# Designing a minibinder against a Bastillevirus membrane-bound protein

The target is a membrane-bound protein from Bastillevirus.

Target sequence: MFTLYTFTYGALCKHDFDDAKSALTFMVAGVDAGDFTPASLWERTPEGSRVVFNRKELRDIYIKS

Starting binder sequence: PSHREAHEILVRLANMVMEQGGVSREEAERIFDTLISIAEQVAKSESIVEDIERKAREIYNGGVDAQDVLDLIIEVIALVEDNA

A model of the two together, with the target as the first chain:
């Protein structure tokens, strides 16, 4: 499971996804629409969570999309 | 504080830092004390707390970039959510 953290009007929000590709598709669409600013993407496992893409990496992905 | 209360505190800190766009050294010290205290409360291992302490010191010594502070707050939010 993956969690995308975003800021919408300065408020932290989170969105859950089954896979990273779904999370990135949502991120690109939301940033393109002006709906939020991406903060980071995390993978969640029973052992704990790991950052997959930080803020800069998400911005780079959006720019190249 | 409870996991719910800790989560609320952390979200308010993240929103505050995002809105301000900057963090003083004094604010950063208070934020880091809060982050470390919450991490000690919820983390399952000392190594997780030690990593958060190390990152806080690196940010403090590196001139306290607001985006770095925000990233660390979110790390502790994720930790609390994992251990709720």
């Amino acid at each position: 499971m993956f969690t995308l953290y975003t800021f919408t009007y300065g408020a932290l929000c989170k969105h859950d996804f089954d896979d990273a590709k779904s999370a990135l598709t949502f991120m690109v669409a939301g940033v393109d629409a002006g709906d939020f600013t991406p903060a980071s993407l995390w993978e969640r496992t029973p052992e704990g969570s790991r950052v997959v893409f930080n803020r800069k990496e998400l911005r780079d992905i959006y720019i190249k999309s | 504080p409870s996991h719910r209360e800790a989560h609320e505190i952390l979200v308010r800190l993240a929103n505050m830092v995002m809105e301000q766009g900057g963090v003083s050294r004094e604010e950063a010290e208070r934020i880091f004390d809060t982050l470390i205290s919450i991490a000690e409360q919820v983390a399952k291992s000392e190594s997780i707390v030690e990593d958060i302490e190390r990152k806080a010191r690196e940010i403090y010594n590196g001139g306290v970039d607001a985006q770095d502070v925000l990233d660390l707050i979110i790390e502790v939010i994720a930790l609390v959510e994992d251990n709720a």

All structures and effects described here come from a structure prediction model rather than measurement, and real binding may differ.

## The aromatic surface and its edges

The first step is Leu70His, in helix 4 of the binder, where leucine rests against the target's Phe7. Predicted affinity decreases sharply, so the starting design remains the parent, the best design so far. The variant cannot be placed reliably on the target; perhaps a rigid ring fits poorly here.

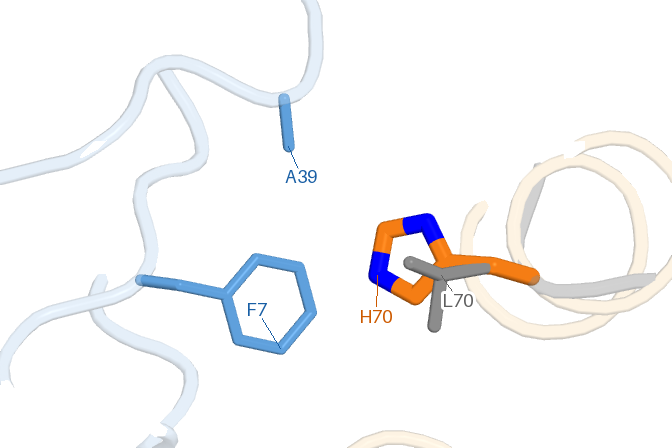
Leu70His, overlaid on the parent's pose near target Phe7 and Ala39, with the old side chain gray, the new one orange and target residues blue. Here and below, any dashes link polar atoms that lie close in one sampled model; some don't hold up in repeat predictions, and the text doesn't count them.

Further along helix 4, Ala78Thr replaces a methyl group touching target Trp42. Predicted affinity is essentially unchanged, and alanine stays. Threonine reaches the target's Tyr5 and Arg44 as well as Trp42, so there appears to be room for a branched side chain, though extra contacts need not bring a gain.

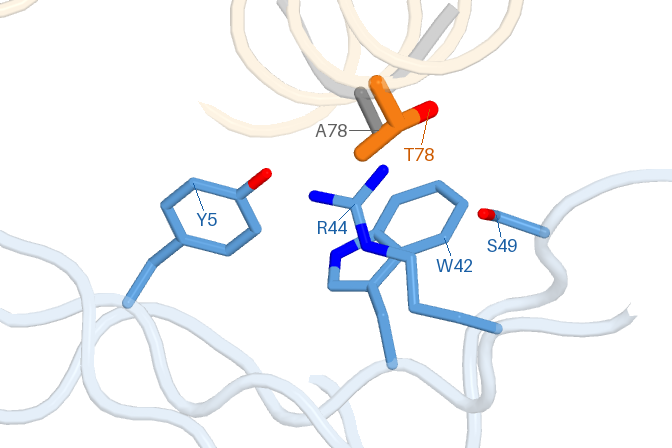
Ala78Thr with target Tyr5, Trp42, Arg44 and Ser49.

In helix 1, Met18Glu changes a residue lying against target Phe7. The mutation is predicted to strengthen binding greatly, and this design becomes the parent. Glutamate keeps the ring contact and adds a salt bridge to target Arg55. It probably suits this spot because its methylene groups can pack while its carboxylate pairs with the neighboring charge.

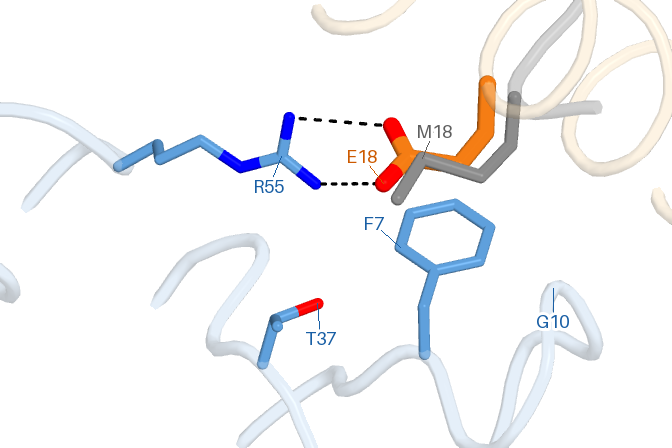
Met18Glu with target Phe7, Gly10, Thr37 and Arg55.

The next step pairs Ala14Val with Asn15Glu in helix 1. Ala14 only grazes target Phe7 and Leu12, while Asn15 touches target Ala11 and hydrogen bonds to the backbone of target Leu12. Predicted affinity decreases steeply, and neither mutation is kept. The binder sits differently, with Val14 against target Leu12 and Glu15 paired with target Arg55. Added bulk, the lost hydrogen bond or the new charge could each be responsible.

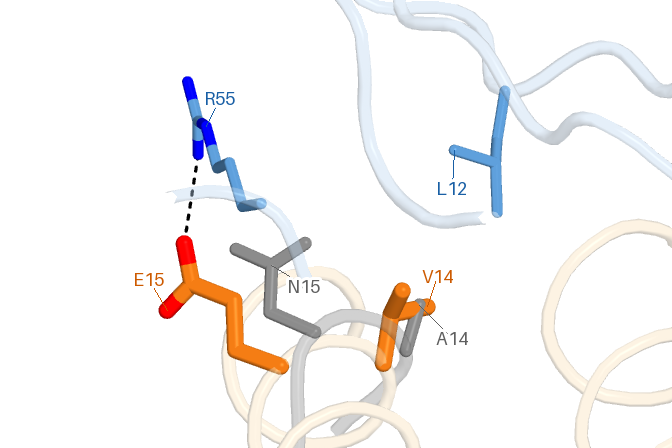
Ala14Val and Asn15Glu near target Leu12 and Arg55, with the parent overlaid on the variant's pose.

## Helix 4 and the target's basic and aromatic residues

Glu81Asp shortens a helix 4 side chain that packs against the target's Tyr5 and Lys14, hydrogen bonds to that tyrosine, and forms salt bridges with target Lys14 and Arg44. It is predicted to weaken binding greatly and is dropped. Aspartate holds only the lysine salt bridge. Binder Gln67 also loses its hydrogen bond to target Arg55, and binder Ile77 leaves target Tyr5. Since the charge is the same, reach is the likely issue.

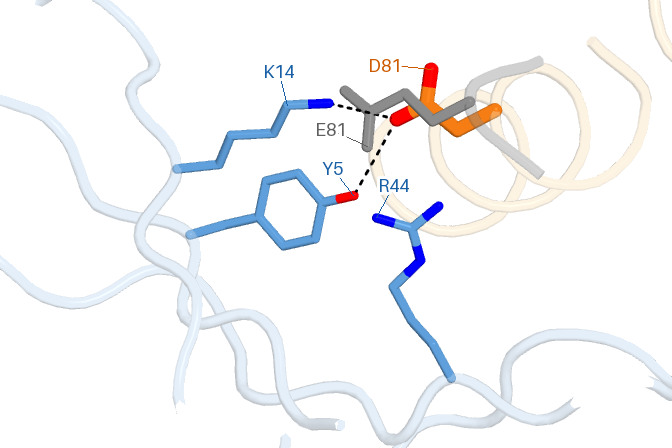
Glu81Asp with target Tyr5, Lys14 and Arg44.

Glu18Arg and Ile74Leu come together. Glu18 contacts target Phe7 and Arg55, and Ile74, in helix 4, lies against target Tyr5 and Trp42. A large decrease in predicted affinity leaves the parent in place. No dependable binding arrangement emerges. Repulsion between the new arginine and target Arg55 is plausible, but its effect cannot be separated from the leucine's.

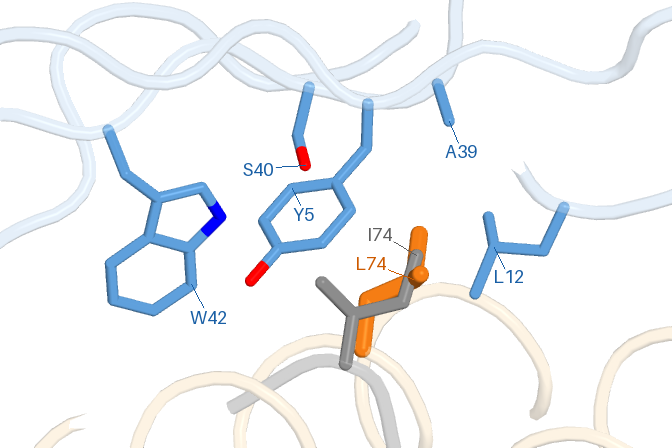
Ile74Leu with target Tyr5, Leu12, Ala39, Ser40 and Trp42.

Near the start of helix 4, Gln67Glu puts a charge on a residue that touches and hydrogen bonds to target Arg55. Predicted affinity increases, giving a new parent. Glu67 lies along the target's Arg55 and Lys56 and forms a salt bridge with its Arg59. The binder's Asp65 and Asp68 now pair with target Lys56, and its Ala14 settles against target Phe7. An acidic cluster appears to complement this basic target helix.

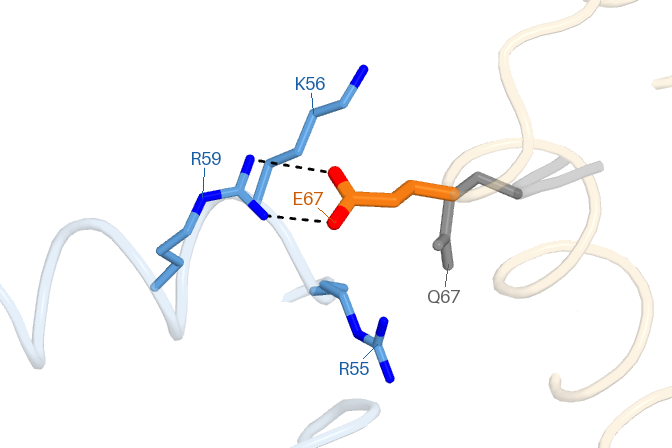
Gln67Glu with target Arg55, Lys56 and Arg59.

Leu70Gln revisits the leucine beside target Phe7. Predicted affinity holds about level, so the parent keeps leucine. Glutamine preserves the ring contact and hydrogen bonds to target Arg55; binder Ile74 gains contact with target Phe7, while binder Glu67 loses target Lys56. Polarity seems acceptable here on a flexible side chain, which suggests that histidine's difficulty is its shape.

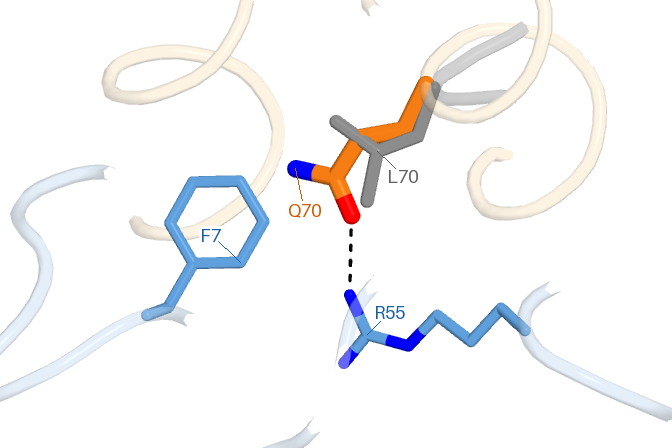
Leu70Gln with target Phe7 and Arg55.

Ile74Val trims a carbon from the side chain touching target Tyr5 and Trp42. There is no appreciable change in predicted affinity, and isoleucine stays. Valine retains only the tyrosine, but binder Leu70 now meets target Arg55 and binder Glu81 packs against target Tyr5. These adjustments may offset the loss.

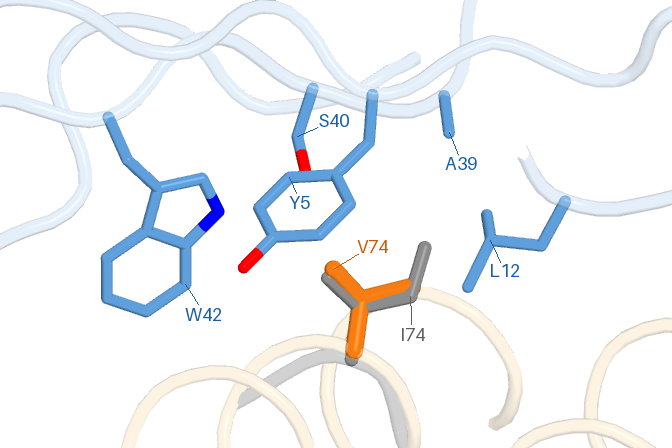
Ile74Val with target Tyr5, Leu12, Ala39, Ser40 and Trp42.

## Contacts around target Phe7, Trp42 and Arg55

Ala14Val is now made alone, at an alanine that sits against target Phe7. It is predicted to weaken binding and is not kept. Valine touches both Phe7 and Leu12 on the target, while binder Glu67 loses contact with target Arg55. A branched side chain may crowd this close approach and nudge the rest of the interface.

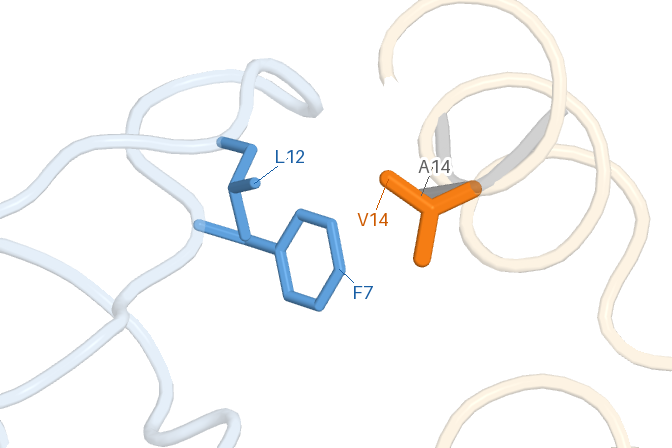
Ala14Val with target Phe7 and Leu12.

Glu75Met removes the charge from a helix 4 residue resting on target Trp42. Predicted affinity stays much the same, and the parent is retained. Methionine makes the same contact, suggesting that the indole ring needs a side chain to lie against it and gains little from the carboxylate.

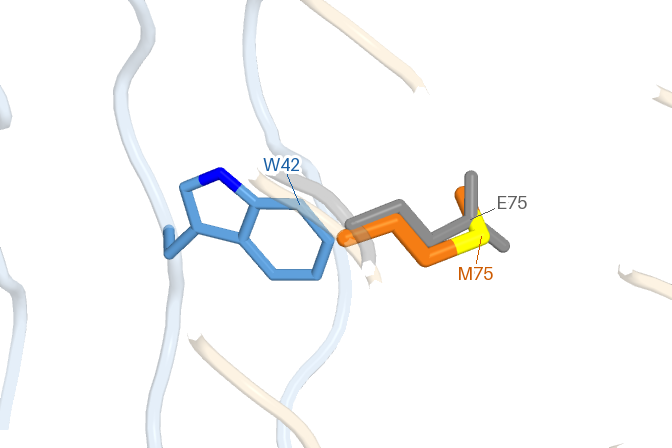
Glu75Met with target Trp42.

Asn15Ser and Asp71Thr alter two residues that hydrogen bond to the target's backbone. Asn15 bonds to target Leu12 and touches target Ala11; Asp71, in helix 4, bonds to target Arg55. Together they are predicted to weaken binding substantially, and both are discarded. Ser15 bonds to the backbone of target Gly10 instead, and Thr71 merely brushes target Trp42 and Asn54. The salt bridge from binder Asp68 to target Lys56 also disappears. The original backbone bonds may help align the helices, though their separate roles are unresolved.

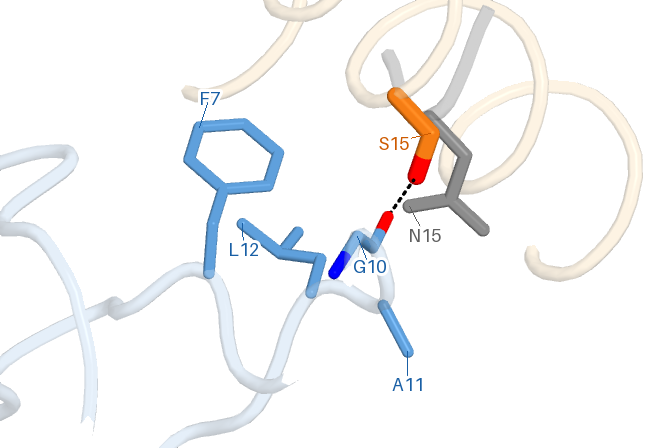
Asn15Ser with target Phe7, Gly10, Ala11 and Leu12.

Glu67Lys reverses the charge of the residue that lies along target Arg55 and Lys56 and pairs with target Arg59. Predicted affinity decreases greatly, so glutamate remains. Lysine finds no stable partner, and binder Asp65 and Asp68 both lose their salt bridges to target Lys56. Repulsion probably unsettles the whole cluster.

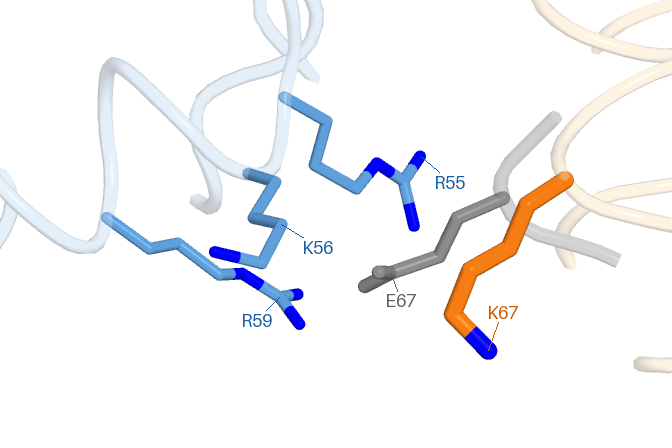
Glu67Lys with target Arg55, Lys56 and Arg59.

Glu75Asp keeps the charge but shortens the side chain on target Trp42. The result is a large decrease in predicted affinity, and the mutation is dropped. Aspartate makes no lasting target contact, and the binder shifts to another pose. Given that methionine is tolerated, length seems to matter more than charge here, although aspartate's lower helix propensity may contribute.

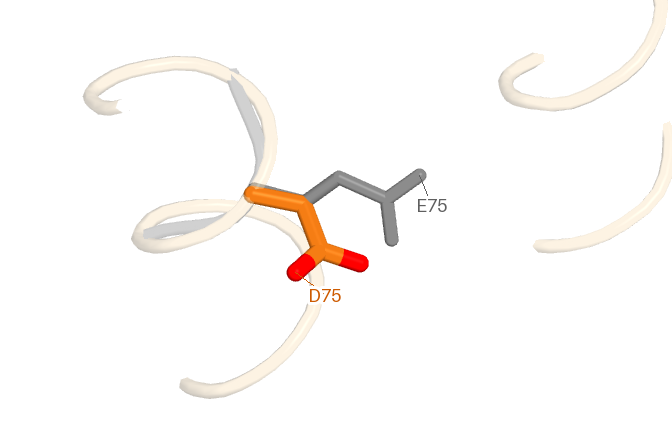
Glu75Asp, with the parent overlaid on the variant's pose and no target residue near enough to draw.

The following step combines Asn15Val and Glu81Asn. Asn15 contacts target Ala11 and the backbone of target Leu12, while Glu81 hydrogen bonds to target Tyr5 and pairs with target Lys14 and Arg44. Predicted affinity decreases sharply, and the parent stands. Val15 touches target Phe7, Gly10 and Ala11, but its side chain cannot hydrogen bond. Asn81 keeps the tyrosine bond and loses the salt bridges. The new packing apparently cannot replace the polar interactions, though either mutation could dominate.

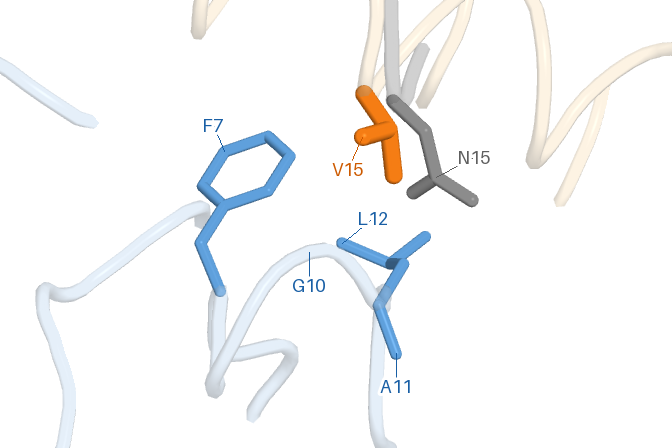
Asn15Val with target Phe7, Gly10, Ala11 and Leu12.

Glu67Arg places a guanidinium group where glutamate meets the target's Arg55, Lys56 and Arg59. This is predicted to weaken binding severely and is set aside. Like lysine, arginine has no persistent contact, and binder Asp65 and Asp68 again part from target Lys56. The same result from two different basic side chains points to charge as the cause.

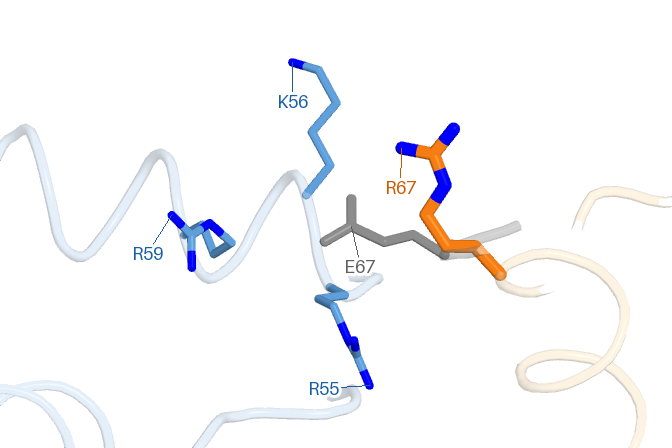
Glu67Arg with target Arg55, Lys56 and Arg59.

## The end of helix 1 and the target's strands

Glu19Arg changes a helix 1 residue with no regular target contact, and in the same step Ala78Val enlarges the residue on target Trp42. Predicted affinity increases, and both mutations pass into the parent. Arg19 lies against target Gly10, Val78 spans target Tyr5 and Trp42, and binder Glu18 gains a hydrogen bond to target Thr37. Binder Glu81 and Asp82 give up packing against target Lys14 and Gly48, respectively. Either the new loop contact or fuller nonpolar packing could explain the gain, as neither mutation is tested alone.

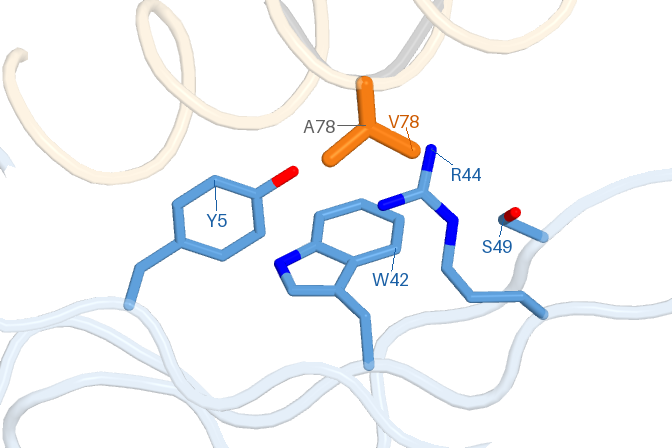
Ala78Val with target Tyr5, Trp42, Arg44 and Ser49.

Glu18Ile puts a hydrophobic residue where glutamate touches the target's Phe7, hydrogen bonds to its Thr37 and pairs with its Arg55. Predicted affinity decreases, so glutamate is kept. Isoleucine contacts target Phe7, Gly10, Ala11 and Leu12, and target Arg55 pairs with binder Asp68 and Asp71 instead. Nearby helix 1 packing rearranges, and binder Asp65 loses target Lys56. Broader nonpolar contact seems not to repay the loss of glutamate's polar bonds.

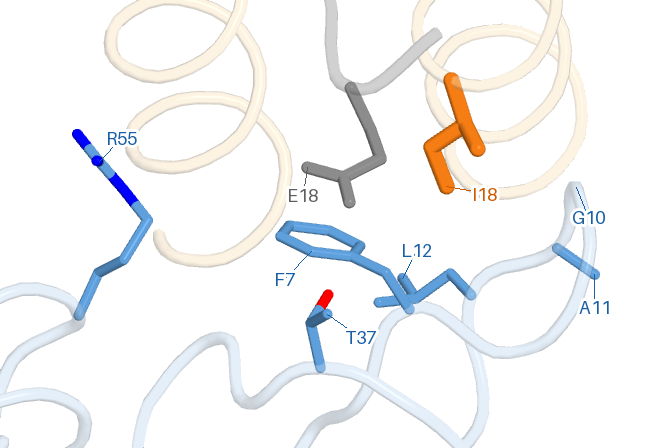
Glu18Ile with target Phe7, Gly10, Ala11, Leu12, Thr37 and Arg55.

Glu18Gln and Asp68Asn turn two acids into amides. Glu18 engages target Phe7, Thr37 and Arg55, and Asp68, in helix 4, pairs with target Lys56. The combination is predicted to weaken binding and is not adopted. Gln18 keeps only the ring contact, and Asn68 has no settled partner. Binder Asp65 and Glu67 lose target Lys56, and binder Asp71 loses its backbone bond to target Arg55. With shapes nearly preserved, lost charge at one or both positions is the likely cause.

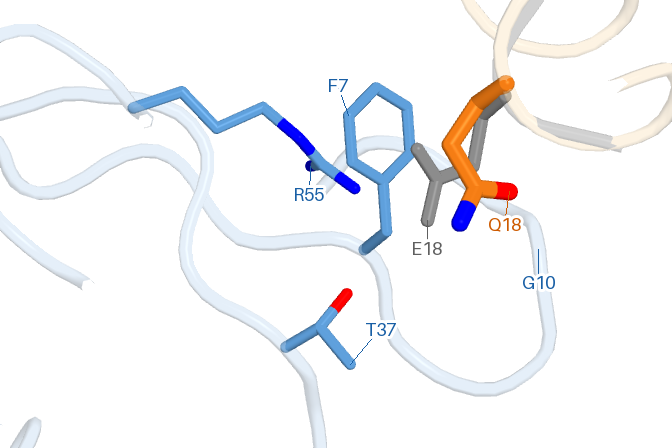
Glu18Gln with target Phe7, Gly10, Thr37 and Arg55.

## The whole interface

The best design overall carries Met18Glu, Glu19Arg, Gln67Glu and Ala78Val. Its predicted affinity is far higher than that of the starting design, and its interface is modelled with confidence.

Final binder sequence: PSHREAHEILVRLANMVERQGGVSREEAERIFDTLISIAEQVAKSESIVEDIERKAREIYNGGVDAEDVLDLIIEVIVLVEDNA

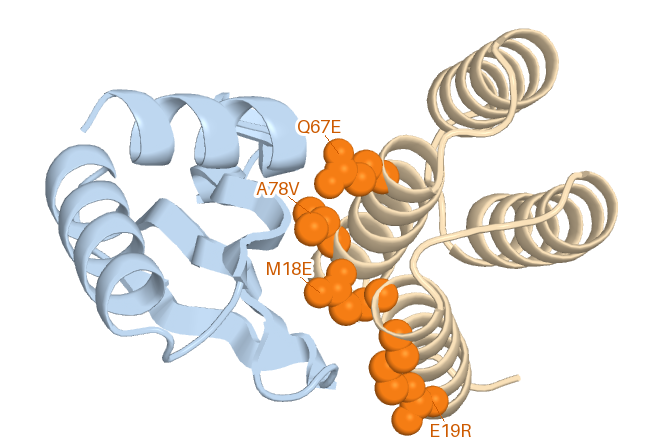
The final complex, with the target pale blue, the binder pale orange and side chains that differ from the start as orange spheres.

The predictions favor an acidic binder surface opposite the target's Arg55, Lys56 and Arg59. Glutamates at binder positions 18 and 67 each bring a gain on their own, with Asp65, Asp68 and Asp71 making supporting contacts. At the other end of helix 4, binder Glu81 appears to need its full length to reach target Tyr5, Lys14 and Arg44.

Across the target's Tyr5, Phe7 and Trp42, the predictions favor side chains of suitable size and shape. On the binder, these are alanine at 14, leucine or glutamine at 70, isoleucine or valine at 74, and a long residue such as glutamate or methionine at 75. Binder Arg19 and Val78 are favored as a pair. Binder Asn15, with its hydrogen bond to the target backbone, seems worth keeping, though it is only ever changed alongside another residue.

The changes to avoid, by these predictions, are positive charge at binder position 67 and probably 18, loss of the acid at 18, shortening to aspartate at 75 or 81, histidine at 70 and valine at 14.